Designing a minibinder for the 14.7 kDa ribonuclease H-like protein

A methionine at the very start of the target chain marks this site on the 14.7 kDa ribonuclease H-like protein, offering a flexible, nonpolar side chain beside a stretch of beta sheet. The binder is a helical protein of 72 residues. All structures here are modeled, so read every effect on binding as a prediction rather than a measurement.

Target sequence: MIKLYSDAATKGNPGPTGLGWLIVAGGKQRQQSATLNRADNHHGEFAAATAAFDDLLANYGHDQVVMFYTDSRLLADAIGKGYAKHYQPELDQLLERIDALPTVVTQWVSESQNHGAHSLANQALQRLLKTEH

Starting binder: QRKSSARHRRRVEILVAYLFLLAQGRPTPKQEREGNKVKAKIPASDFARLERMVKDGASFEAIEAEADRVLA

Each round makes substitutions in the baseline, meaning the best binder so far.

1. Q: What do L21H in helix 1 and E61D in helix 4 do? A: Predicted binding is weaker. In the baseline, L21 rests against target V105 and E61 forms a salt bridge with target K3. The variant cannot be placed reliably, but a polar ring and a shorter acid could each disturb these contacts.

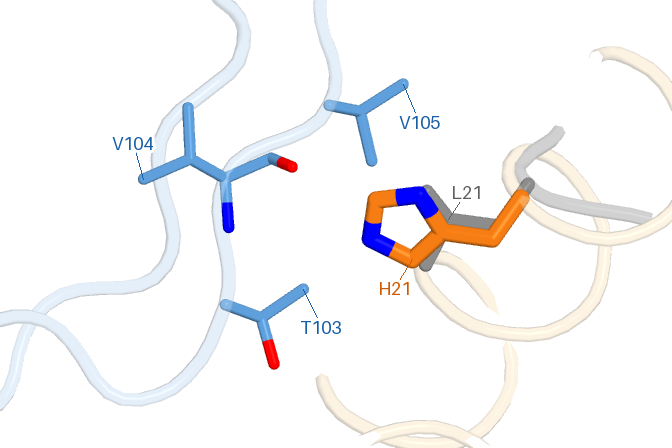
L21H beside target T103, V104 and V105, with the old side chain gray, the new one orange and target residues blue. Here and below, any dashes link polar atoms that lie close in one sampled model; the text counts only contacts that most of the models share.

2. Q: How do F20L and Q24N, both in helix 1, fare? A: They weaken predicted binding. F20 lies against target Q107, while Q24 grazes target V105, T106 and Q107. Both replacements have less reach, which may matter, though their contacts are uncertain.

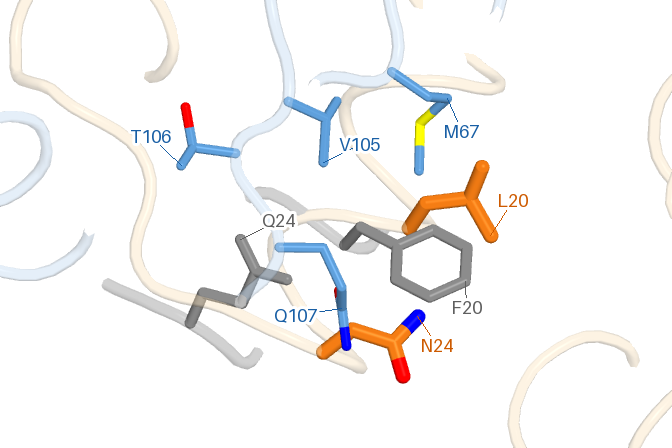
F20L and Q24N with target M67, V105, T106 and Q107.

3. Q: What if helix 1 takes E13F and F20R? A: Binding is predicted to be weaker. E13 hydrogen-bonds to the backbone of target M1 and touches target M1 and V65. No dependable arrangement emerges; a ring may crowd that spot, and R20 may bring charge too near nonpolar surface.

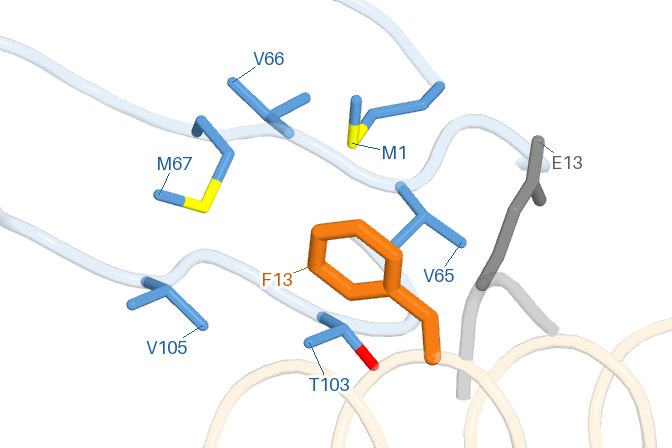
E13F with target M1, V65, M67 and V105.

4. Q: What follows from A17R in helix 1 and F60Y in helix 4? A: Predicted binding weakens. A17 lightly touches target V65, T103 and V105, and F60 sits against target M1, K3 and M67. Arginine's bulk or tyrosine's hydroxyl could be responsible, but the new contacts are unresolved.

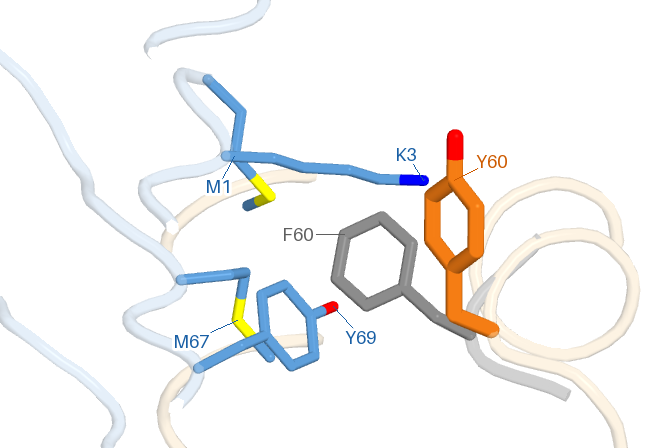
F60Y laid onto the baseline's pose, with target M1, K3, M67 and Y69.

5. Q: What about F20I with F60P? A: The pair gives weaker predicted binding and an uncertain placement. Both aromatic rings that meet the target are gone, and proline, lacking a backbone amide hydrogen, may distort helix 4. Neither substitution can be judged alone.

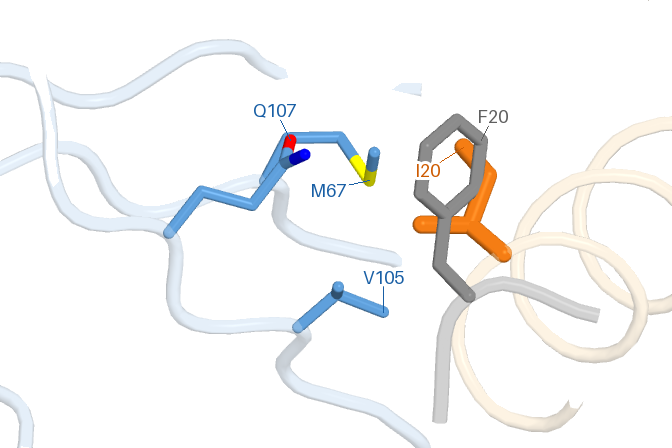
F20I with target M67, V105 and Q107.

6. Q: How does the binder respond to L21F and, in helix 2, Q31K? A: It is predicted to bind more weakly. L21 meets target V105, and Q31 skims target T103 and V104. A larger ring or an added charge might fit these strands poorly, though the model is too uncertain to tell.

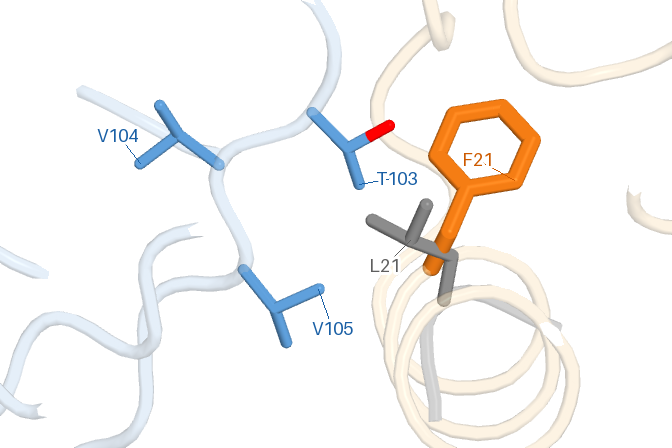
L21F with target T103, V104 and V105.

7. Q: What comes of Q24K and F60S? A: Weaker binding is predicted, with no trustworthy geometry. Serine probably cannot cover target M1, K3 and M67 as F60 does, while lysine adds charge where Q24 brushes the target strand around T106.

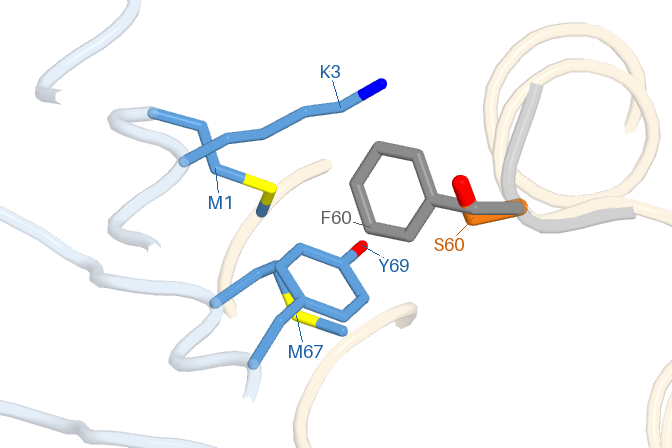
F60S laid onto the baseline's pose, with target M1, K3, M67 and Y69.

8. Q: What happens when A17L accompanies F60Y? A: Predicted binding is again weaker, and the new contacts are unclear. As in round 4, there may be little room above target V65 and V105, but both rounds include F60Y, so size at binder position 17 is only one possible cause.

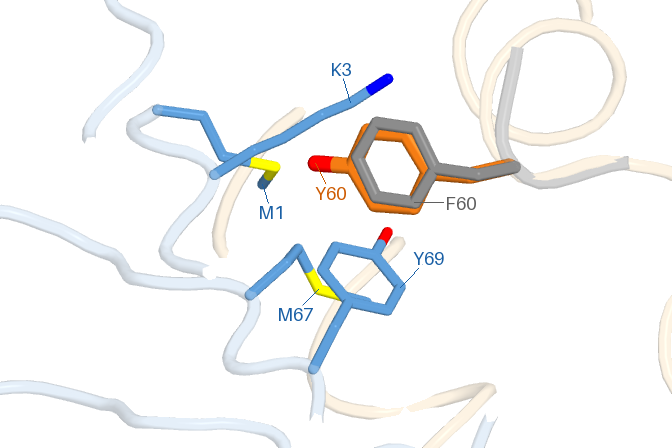
F60Y superimposed on the baseline's pose, near target M1, K3, M67 and Y69.

9. Q: What do R10M in helix 1 and Q31E bring? A: They make predicted binding weaker and leave the binder's position in doubt. R10 donates a hydrogen bond to the backbone of target D63, which methionine's side chain cannot do. Glutamate likewise removes a donor near target T103 and V104.

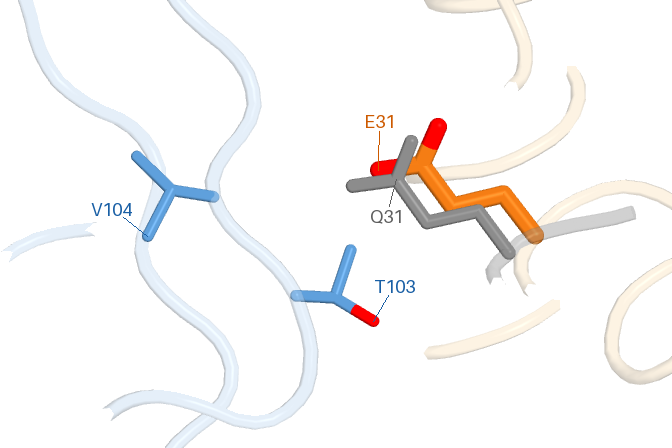
Q31E with target T103 and V104.

10. Q: How do F20D and L21F behave together? A: Predicted binding comes out weaker. The original neighbors cover target Q107 and V105. Without a reliable model, one can only infer that partly burying aspartate is costly or that phenylalanine fits badly.

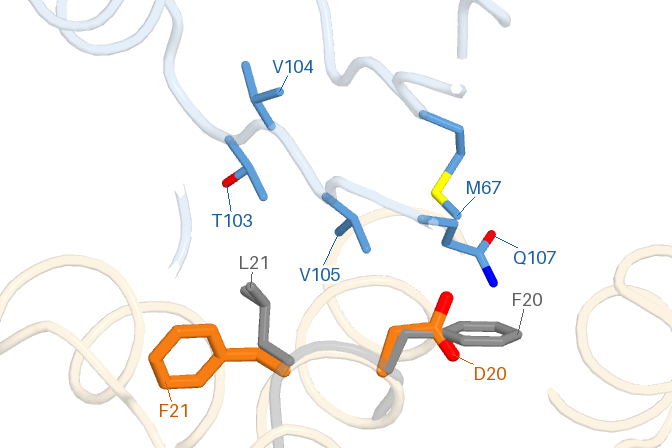
F20D and L21F laid onto the baseline's pose, with target M67, V105 and Q107.

11. Q: What is the effect of R10P with K30T in helix 2? A: The prediction is weaker binding, so the starting design remains the baseline. K30 has no lasting target contact there. The variant's placement is unsettled, but proline removes the side chain that bonds to target D63 and may bend helix 1.

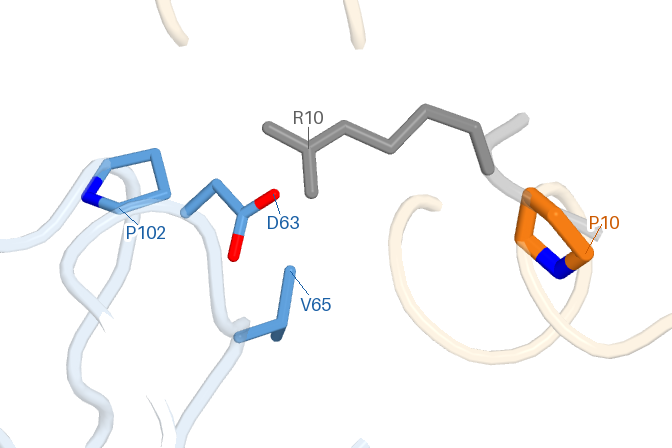
R10P with target D63, V65 and P102.

12. Q: What about E13A in helix 1 with E34L in helix 2? A: Predicted binding is far stronger, and this becomes the baseline. A13 gives up the hydrogen bond to target M1 but still nestles against target M1 and V65. Where E34 has no steady partner, L34 meets target P102. Binder K30 now also leans on that proline and hydrogen-bonds to the backbone of target L101. Trading acids for nonpolar side chains plausibly suits these hydrophobic spots, though the credit cannot be divided.

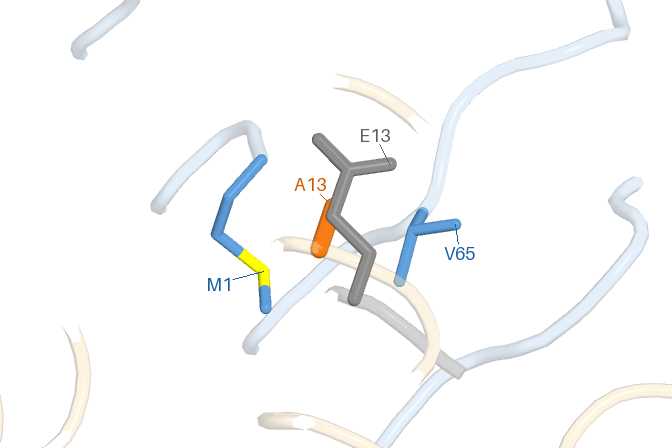
E13A with target M1 and V65.

13. Q: How do F20I and F60L fare? A: They strengthen predicted binding, and both are kept. In the baseline, F20 contacts target M67, V105 and Q107; I20 retains the nonpolar M67 and V105. F60 lies against target M1, K3 and M67, whereas L60 only grazes target K3 and Y69. These sparser contacts do not explain the gain. F20I also appears in round 5, so a substitution from a losing pair can succeed with another partner and baseline.

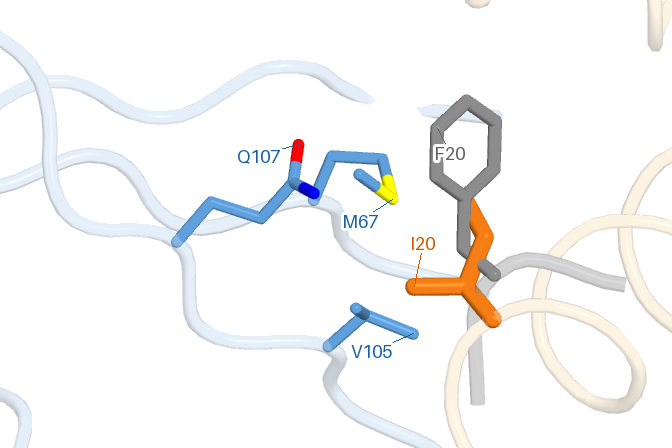
F20I beside target M67, V105 and Q107.

14. Q: What follows from R10L and E61D? A: Predicted binding is weaker, and neither is kept. R10 now forms a salt bridge with target D63, while L10 merely brushes target D63 and V65. The shorter D61 loses the bridge to target K3. Losing these charge pairs probably explains the decline.

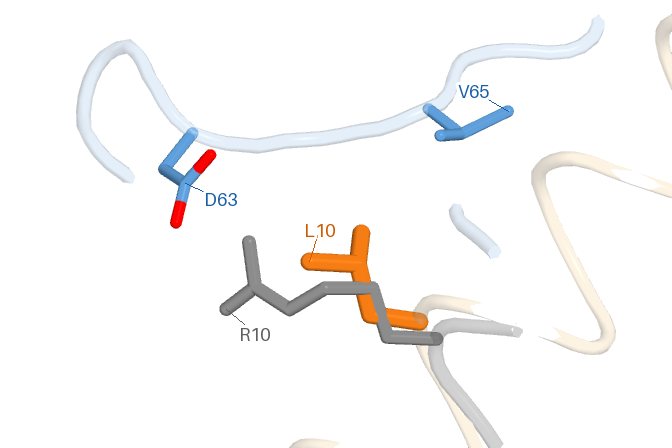
R10L with target D63 and V65.

15. Q: What do K3P and A17G do in the binder's helix 1? A: Binding is predicted to be far weaker, so the baseline stands. Binder position 3 has no steady target contact either way. G17 still grazes target M1 and V105 but loses alanine's light touch on target V65 and T103. Farther off, binder R26 leaves target G80, and binder K30 and Q31 lose hydrogen bonds to target D99 and T103, respectively. Proline and glycine can both destabilize helices, which might shift the whole binder.

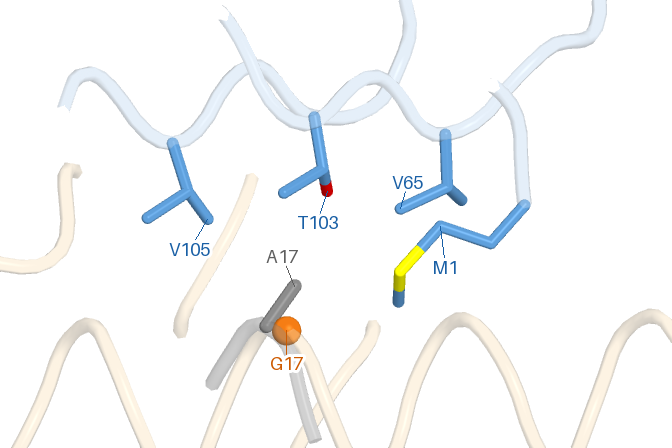
A17G with target M1, V65, T103 and V105.

16. Q: What comes of E51Q in helix 3 and I63M in helix 4? A: Predicted binding is stronger, and both carry forward. Neither position steadily touches the target before or after, yet binder L60 now settles against target K3. An adjustment within the binder is possible, but the contacts leave the cause open.

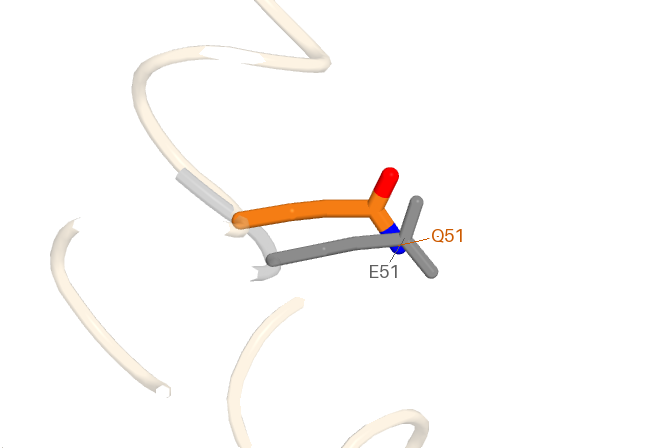
E51Q, with no target residue close enough to be drawn.

The best design overall comes from round 16 and carries E13A, F20I, E34L, E51Q, F60L and I63M. Its predicted binding is far stronger than the starting binder's, and its interface is modeled with confidence.

Final binder: QRKSSARHRRRVAILVAYLILLAQGRPTPKQERLGNKVKAKIPASDFARLQRMVKDGASLEAMEAEADRVLA

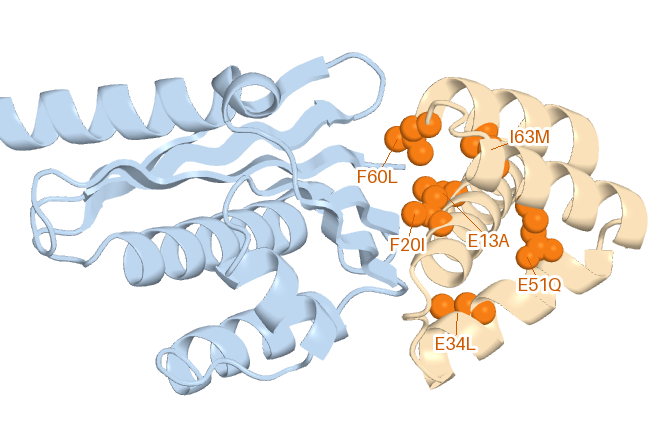
The whole final complex, with the target pale blue, the binder pale orange and side chains that differ from the start as orange spheres.

The predictions favor a binder that covers the target's nonpolar patches with small or medium aliphatic side chains. In helix 1, A13 meets target M1 and V65, V16 meets target M1, I20 covers target M67 and V105, and L21 joins it on V105. Elsewhere, binder L34 rests on target P102, and L60 on target M1 and K3.

Around these, the models favor long polar side chains. Binder R10 pairs with target D63, E61 pairs with target K3, and R26 lies against target G80. Binder K30 hydrogen-bonds to the target backbone at D99 and L101, and Q31 to target T103 and the backbone of V104.

Because every substitution comes paired with another, the cautions are inferences. The predictions argue against proline or glycine in the interface helices, bulky residues at binder positions 13 and 17, charge at 20, rings at 21, and shortening or neutralizing the salt-bridging side chains at 10 and 61.